User: How does this antibody Fv sit on its target, glutaredoxin?

Target: MDFPPNQGLDQEEVTEQVEETIADNDVVLFMKGTELMPQCGYSRRALGLISEHREDFETVDVLESLDEYRVALNEHSGWETIPQTYVDGEFVGGSDILAELEERGELAETLNSA

Starting design: VH: EVKLEESGGGLVQPGGSMKLSCAASGFTYGSGFMDWVRQSPEKGLEWVAEIMNFGNSQAIHYAESVKGRFTVSRDDSKSSVYLQMNSLRAEDTGIYYCSGGSGLYWGQGTLVTVSA VL: QVVLTQSPGIMSASPGEKVTITCSASSSLGLRYWFQQKPGTSPKLWIYSGRKRVSGVPARFRGSGSGTSYSLTISRMEAEDAATYYCQQIFFTPATFGGGTKLEIK

Here is the predicted structure of the unmutated complex.
Amino acid sequence: MDFPPNQGLDQEEVTEQVEETIADNDVVLFMKGTELMPQCGYSRRALGLISEHREDFETVDVLESLDEYRVALNEHSGWETIPQTYVDGEFVGGSDILAELEERGELAETLNSA
Amino acid sequence: EVKLEESGGGLVQPGGSMKLSCAASGFTYGSGFMDWVRQSPEKGLEWVAEIMNFGNSQAIHYAESVKGRFTVSRDDSKSSVYLQMNSLRAEDTGIYYCSGGSGLYWGQGTLVTVSA
Amino acid sequence: QVVLTQSPGIMSASPGEKVTITCSASSSLGLRYWFQQKPGTSPKLWIYSGRKRVSGVPARFRGSGSGTSYSLTISRMEAEDAATYYCQQIFFTPATFGGGTKLEIK
């Protein structure tokens, strides 16, 4: 792949990247913006909750191909909303669900269940 | 290249008002978060206010020390963020920075001096 | 509000020395940042997410820690590292900074 993934990739490219990223990584956060520069308060909250319990995880900035990512992610989770967190290939939730898991003391186990 | 430029600082008497501007350029996605941060010798860096996107809406938050006196706003058509400061006090004296990208980008600051 | 307490307030180090600056928080934090500031300039983001260096930050800088205790370490002090360093949290509202650590070269 010779071009950045977030610069208007077509639907097929995004779908394949989502599938591969979910399959290849223990913890993945699809978010608006990057870990360095989150662009949405929901994405920043998800990032902070995951960062409390994991030193490393994969983040994917969906903004350059937002419509395409919404479609691709919906195929896995049934939801189009961003952010979305995946652990060991399974959808865990968006930022509200991560916050609930933290409140219940379950987020650390969920993020490290692999 | 991302640039932030503050303007509007100067000398003002206690109880006075002043409006700061921050012109932003070079953001690929627009500015998702913009903050005002001030600095003084006595307190160091102090966060003042933010405008933050939450889905299709925005949230605005203020430091307790400025609530009710300061108002942050933005004009996306001018790529600008503003800080309206009212009822100024001596302890509001400092260099005021605008900051974007969760602290990745900073302007060069504008000095506000509140003195009789 | 979350209080960040930096230690020490001022310190000196000789070239080649290991330097450790600490930041203690009143609550466990999710997002922690370190800034470097030299006189007459704006702060620069140095470490984000507690551990990660911003592009261009020398590898001798490391962020570490968990829970309520965090550190910025310089493995070998260089003259250009003399600056004031601030920790920040942005997870809880209001965002807060530590009081700063002024690091001087001997």
């Amino acid at each position: 792949m010779d071009f950045p993934p977030n610069q208007g990739l077509d639907q097929e490219e995004v779908t394949e990247q989502v599938e591969e990223t979910i399959a290849d990584n223990d913890v993945v956060l699809f978010m608006k913006g990057t870990e360095l520069m989150p662009q949405c308060g929901y994405s920043r909250r998800a990032l902070g909750l995951i960062s409390e319990h994991r030193e490393d995880f994969e983040t994917v900035d969906v903004l350059e191909s937002l419509d395409e990512y919404r479609v691709a992610l919906n195929e896995h989770s049934g939801w189009e909303t961003i952010p979305q967190t995946y652990v060991d290939g399974e959808f865990v939730g968006g930022s509200d669900i991560l916050a609930e898991l933290e409140e219940r003391g379950e987020l650390a186990e969920t993020l490290n269940s692999a | 290249e991302v640039k932030l430029e503050e303007s509007g600082g100067g000398l003002v008497q206690p109880g006075g008002s002043m409006k700061l501007s921050c012109a932003a350029s070079g953001f690929t996605y627009g500015s998702g978060f913009m903050d005002w941060v001030r600095q003084s010798p006595e307190k160091g860096l102090e966060w003042v206010a933010e405008i933050m996107n939450f889905g299709n809406s925005q949230a605005i938050h203020y430091a307790e020390s400025v609530k009710g006196r300061f108002t942050v706003s933005r004009d996306d058509s001018k790529s600008s963020v503003y800080l309206q400061m009212n009822s100024l006090r001596a302890e509001d004296t400092g260099i005021y920075y605008c900051s974007g990208g969760s602290g990745l980008y900073w302007g060069q600051g504008t000095l506000v001096t509140v003195s009789a | 509000q979350v209080v960040l307490t930096q230690s020490p307030g001022i310190m000196s180090a000789s070239p080649g020395e290991k330097v450790t600056i600490t930041c203690s928080a009143s609550s466990s934090l999710g997002l922690r940042y370190w800034f470097q500031q030299k006189p007459g300039t704006s702060p620069k983001l140095w470490i984000y997410s507690g551990r990660k260096r911003v592009s261009g930050v020398p590898a001798r800088f490391r962020g570490s820690g968990s829970g309520t205790s965090y550190s910025l370490t310089i493995s070998r002090m260089e003259a250009e590292d003399a600056a004031t360093y601030y920790c920040q949290q942005i997870f809880f509202t209001p965002a807060t900074f530590g009081g700063g650590t002024k690091l001087e070269i001997k």

Advisor: All structures and outcomes here are computed predictions, not measurements. Binder residues are marked HC (heavy chain) or LC (light chain), unmarked residues are the target's, and numbering is sequential along each chain.

The HC covers a target loop, with HC L104 against L36, HC Y105 against M37 and HC F33 across P38 to G41. On the adjoining helix, R44 forms a salt bridge with HC E50, and E52 with LC R32, while LC L31 and LC F91 lie around G48. LC Y48, LC S49 and LC K52 gather at E35.

User: What does HC G32R do?

Advisor: The glycine's backbone hydrogen-bonds to Q39. With arginine, the design ranks about level with the start. The new side chain only grazes F3 and Q39, and the pose shifts, trading some contacts for others, which may even out. The start remains the parent sequence.

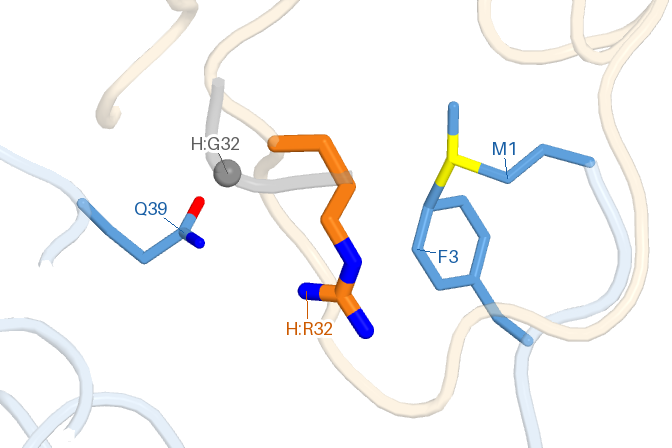
HC G32R near M1, F3 and Q39, with the old binder laid onto the new pose; old side chains are gray, new ones orange and target residues blue. In every panel, a dashed line is a polar contact in that particular model; the text counts only contacts that most of the models share.

User: What about HC S102T/L104Y?

Advisor: HC S102 brushes L36, P38 and R44, and HC L104 rests on L36. Predicted binding hardly changes, so neither mutation is kept. Threonine hydrogen-bonds to the P38 backbone and tyrosine covers L36 and M37, but the shifted pose loses the salt bridge between LC R51 and E55, possibly cancelling those gains.

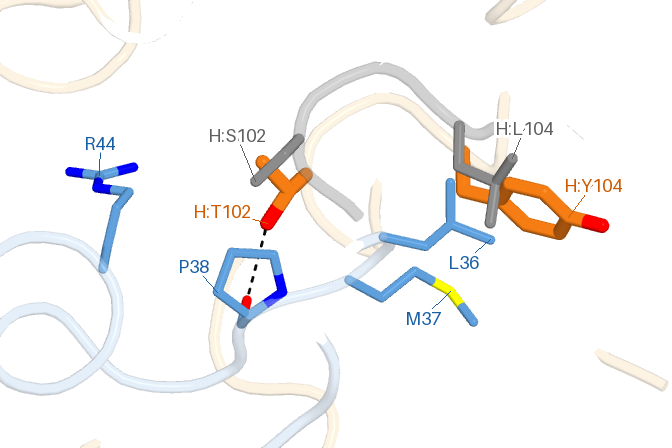
HC S102T/L104Y beside L36, M37, P38 and R44.

User: How does HC Y29K with LC L31Y/I90V fare?

Advisor: HC Y29 lightly touches Q39, L63 and E64, LC L31 nestles against R44, L47 and G48, and LC I90 grazes R44. This variant ranks far lower and is dropped. No reliable pose emerges, so contacts cannot explain why. Tyrosine may be too bulky for the leucine's place on the helix, but no mutation is isolated.

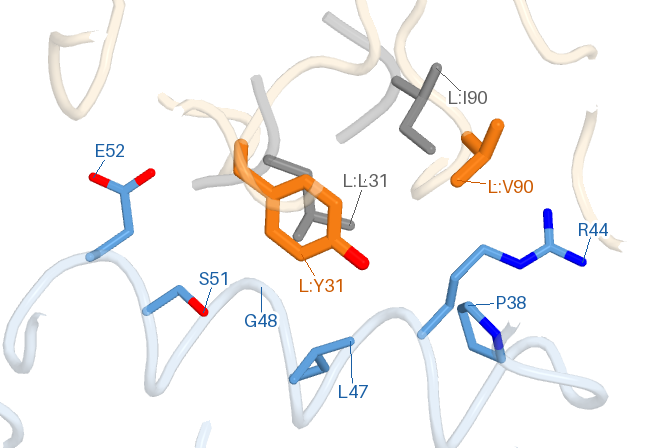
LC L31Y/I90V with R44, L47, G48 and nearby target residues.

User: And LC Y48R/K52R?

Advisor: LC Y48, a framework residue, lies against E35 and L36, while LC K52 forms a salt bridge with E35. The pair is predicted to impair binding severely and is discarded. The variant cannot be placed with confidence. Extra positive charge might seem to suit E35, but perhaps it cannot replace an aromatic face against L36.

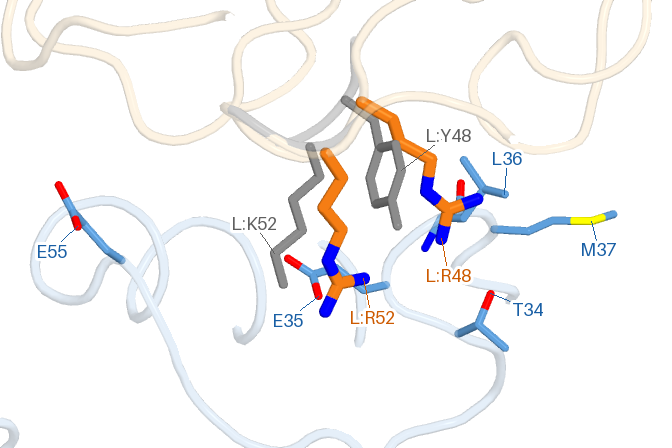
LC Y48R/K52R near E35, L36 and E55, with the variant laid onto the earlier pose.

User: What comes of HC G32S/G55Q with LC S49N?

Advisor: HC G32 hydrogen-bonds to Q39, HC G55 skims C40 and Y42, and LC S49 hydrogen-bonds to E35. The result is roughly a tie in silico, so the parent sequence stays. Serine preserves the backbone bond, glutamine grazes K32, L66 and R70, and asparagine bonds to both E35 and S51. An added surface hydrogen bond may gain little over bonding to water.

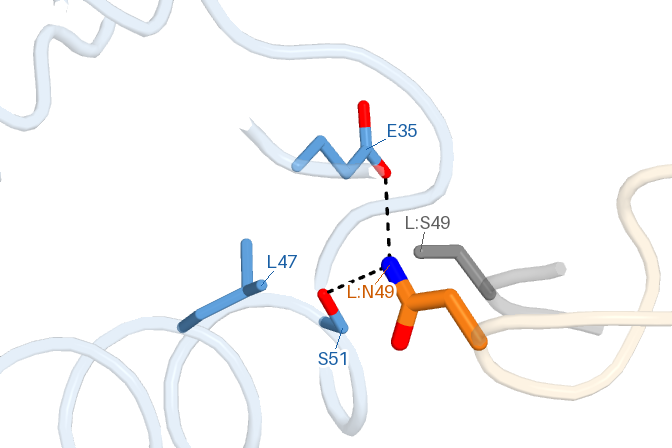
LC S49N with E35, L47 and S51.

User: What happens with HC L104W and LC F91A?

Advisor: HC L104 contacts L36, and LC F91 covers G48 and L49. The combination underperforms in silico and is set aside. Tryptophan still meets L36, but alanine scarcely reaches R45 and G48. The lost ring is the likelier cause, since a helix glycine leaves a flat patch that suits an aromatic side chain.

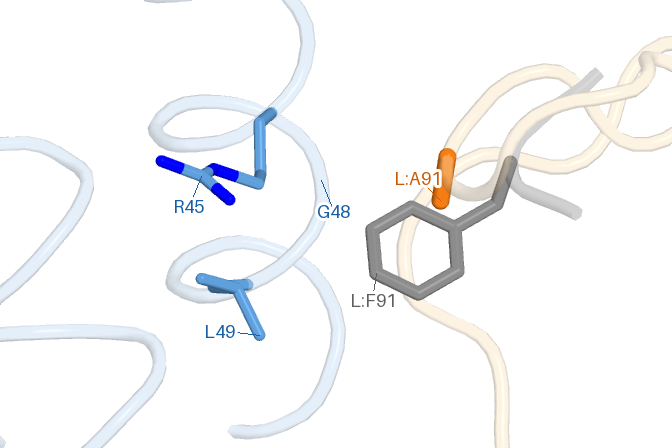
LC F91A opposite R45, G48 and L49.

User: How about HC F54D with LC I90G?

Advisor: HC F54 leans on G41 and Y42, while LC I90 only brushes R44. This round is predicted to improve binding, and it gives the new parent sequence. Aspartate has no lasting contact, glycine still brushes R44, and HC L104 loosens from L36. These contacts do not explain the gain, and neither mutation can be credited alone.

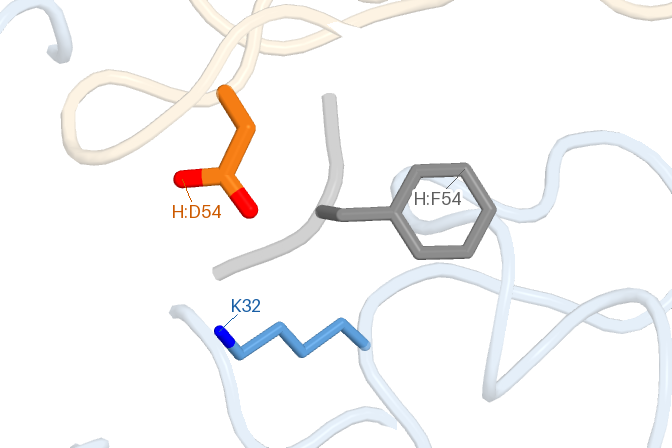
HC F54D and target K32, with the old binder laid onto the new pose.

User: What does HC E50D/N53H with LC G90D do?

Advisor: HC E50 forms its salt bridge with R44, HC N53 now has no stable contact, and LC G90 grazes R44. The variant is inferior by the score and is not kept. LC D90 gains a salt bridge and a backbone hydrogen bond to R44, but neither new HC residue engages the target. Aspartate is probably too short at HC 50, and the relocated bridge may be a poor substitute.

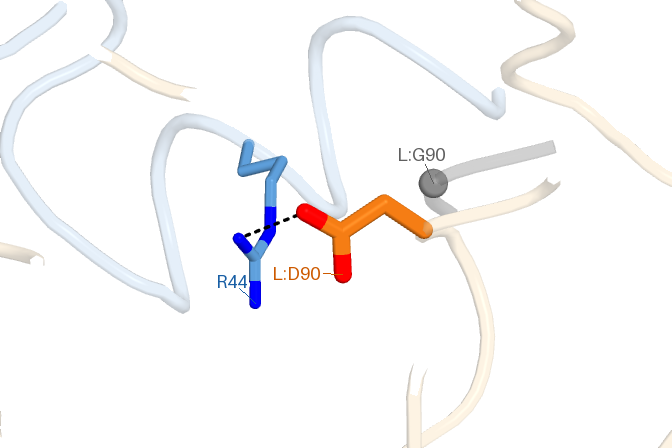
LC G90D beside R44.

User: And LC A95F alone?

Advisor: The alanine makes no consistent target contact. Phenylalanine is predicted to stabilize the complex and joins the parent sequence. Its ring settles against R44, and the gain belongs to this single mutation. It probably fills empty space, perhaps adding a cation–π interaction with the arginine.

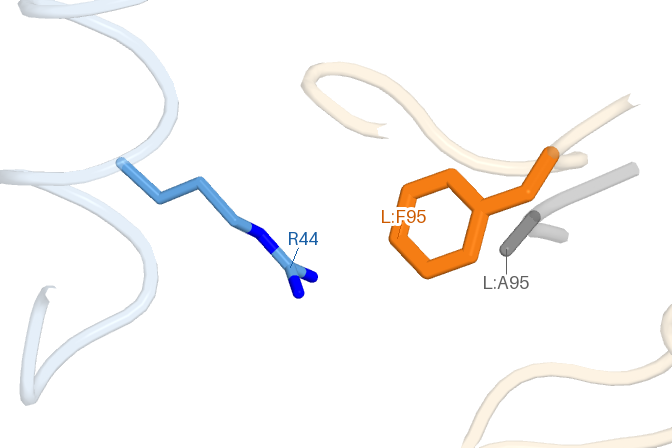
LC A95F beside R44.

User: What follows from HC G55K with LC T93V/F95Y?

Advisor: HC G55 has no regular partner, LC T93 skims R44, and LC F95 presses against it. This set ranks lower, so the parent sequence stands. Tyrosine hydrogen-bonds to R44, while lysine and valine make no lasting contact. Exchanging ring packing for a hydrogen bond may be unfavorable, though the other mutations could contribute.

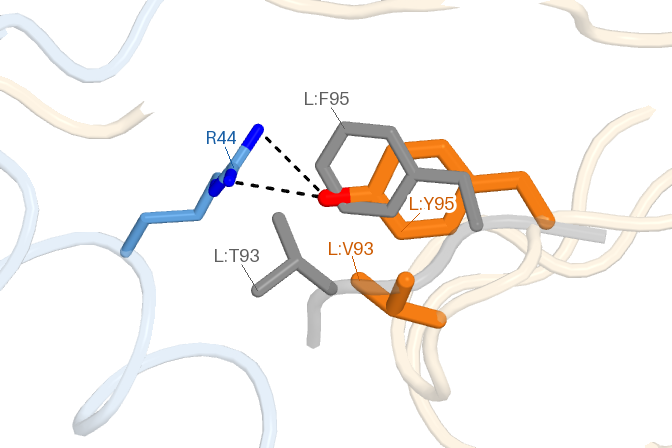
LC T93V/F95Y around R44.

User: How does HC L104V with LC L29V/F92Y do?

Advisor: HC L104 now only grazes L36 and M37, LC L29 brushes E52, and LC F92 lies on R45, G48 and L49. The variant outperforms the parent sequence in silico, and all three mutations carry forward. HC V104 fits against L36 and M37, and LC V29 still brushes E52. LC Y92 disengages, while LC F91 gains contact with R45. Compact valine may suit the hydrophobic loop, but its share cannot be separated.

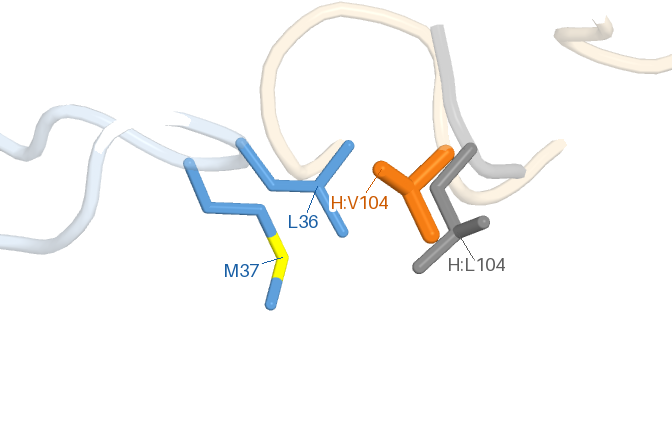
HC L104V with L36 and M37.

User: What about HC G55E with LC R51S/Y92N?

Advisor: Of these, only LC R51 engages the target, lying along E55 and hydrogen-bonding to its backbone. The ranking is essentially unchanged, and so nothing is adopted. None of the new residues holds a contact, and LC F91 loses R45. This suggests that the E55 contact is dispensable here.

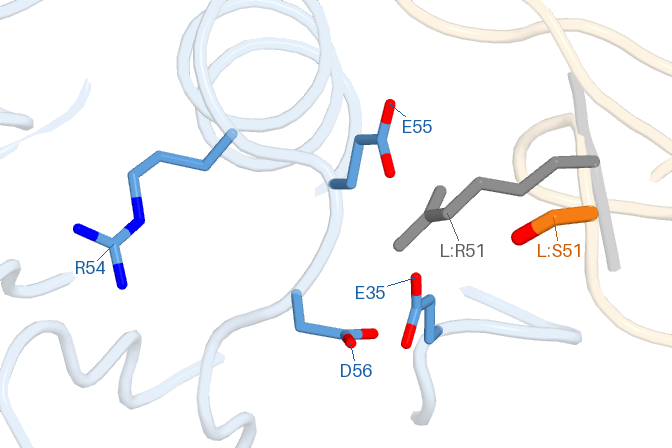
LC R51S near E35, R54, E55 and D56.

User: And HC G32Q/G55E?

Advisor: HC G32 now just skims Q39, and HC G55 lacks a stable partner. The pair is about equal by the score, leaving the parent sequence in place. Glutamine rests against Q39 and glutamate forms a salt bridge with K32. Ordering these flexible side chains may cost as much as the contacts return.

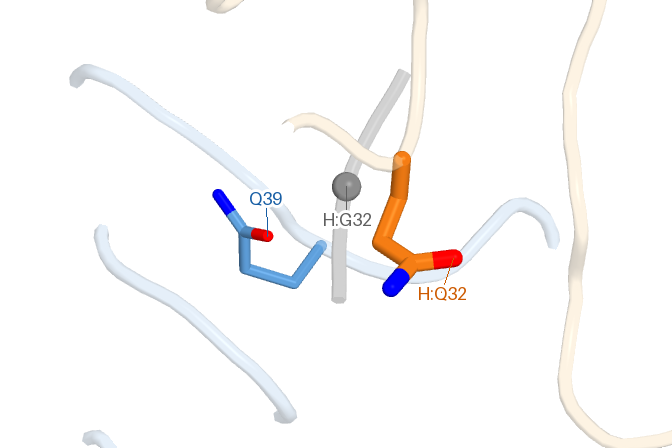
HC G32Q beside Q39.

User: What is the effect of HC F33Y with LC F91V?

Advisor: HC F33 sits against C40 and R44, and LC F91 spans R45, G48 and L49. Together the mutations are predicted to destabilize the complex greatly, and both are dropped. Tyrosine keeps the packing and adds a hydrogen bond to the G41 backbone, whereas valine reaches only G48. Shrinking LC F91 again accompanies a loss, although burying the new hydroxyl could also be costly.

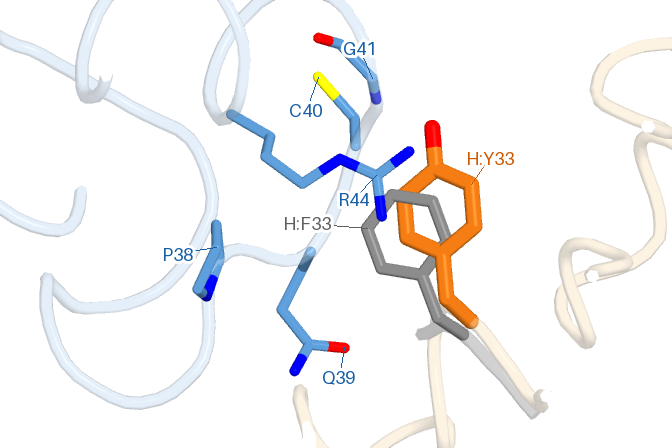
HC F33Y among P38, Q39, C40, G41 and R44.

User: How does HC S31G/G32Q/S102A fare?

Advisor: HC S31 and HC G32 lightly touch Q39, and HC S102 skims L36 to P38. Predicted binding stays about the same, and the parent sequence is retained. Glutamine again meets Q39, while glycine and alanine make no persistent contact, suggesting that these light touches matter little.

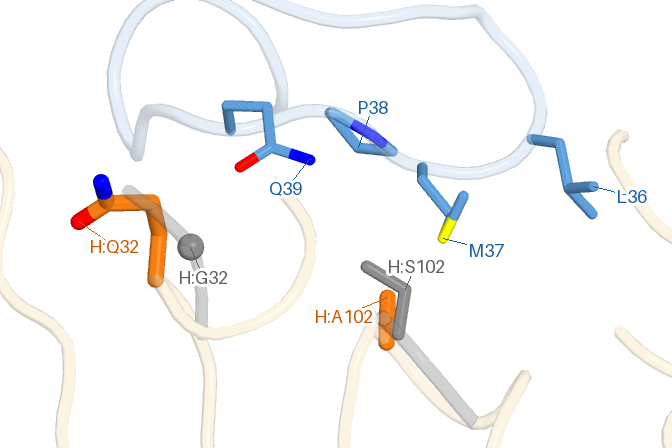
HC G32Q/S102A along L36, M37, P38 and Q39.

User: Which design is best overall?

Advisor: It carries HC F54D/L104V and LC L29V/I90G/F92Y/A95F. It ranks far higher than the start, with a confidently predicted interface.

Final design: VH: EVKLEESGGGLVQPGGSMKLSCAASGFTYGSGFMDWVRQSPEKGLEWVAEIMNDGNSQAIHYAESVKGRFTVSRDDSKSSVYLQMNSLRAEDTGIYYCSGGSGVYWGQGTLVTVSA VL: QVVLTQSPGIMSASPGEKVTITCSASSSVGLRYWFQQKPGTSPKLWIYSGRKRVSGVPARFRGSGSGTSYSLTISRMEAEDAATYYCQQGFYTPFTFGGGTKLEIK

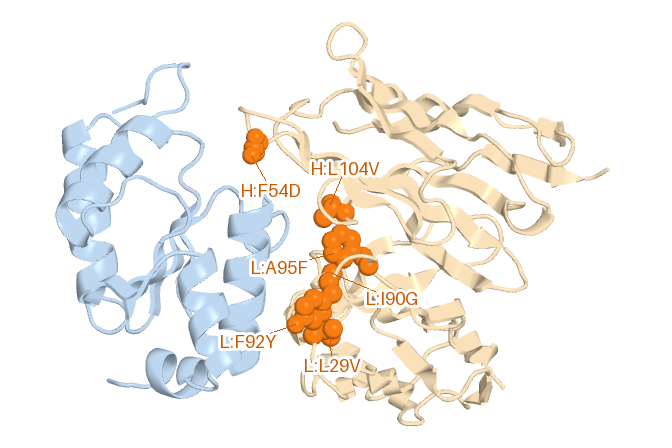
The whole final complex, with the target pale blue, the binder pale orange and side chains that differ from the start as orange spheres.

User: What does this target want from a binder?

Advisor: The predictions favor surrounding R44 with glutamate at HC 50 and phenylalanines at HC 33 and LC 95, the last being the only gain traced to a single mutation. They favor hydrophobic cover near G48 from LC L31 and LC F91, and over L36 and M37 from HC V104 and HC Y105. Aromatic LC Y48, polar LC S49 and basic LC K52 meet E35, while LC S28 and LC R32 meet E52.

They disfavor shrinking LC F91, shortening HC E50, enlarging LC L31, adding hydroxyls to the rings around R44, and LC Y48R/K52R, though each warning comes from combined mutations. Extra contacts with Q39, K32 or S51 bring little predicted benefit.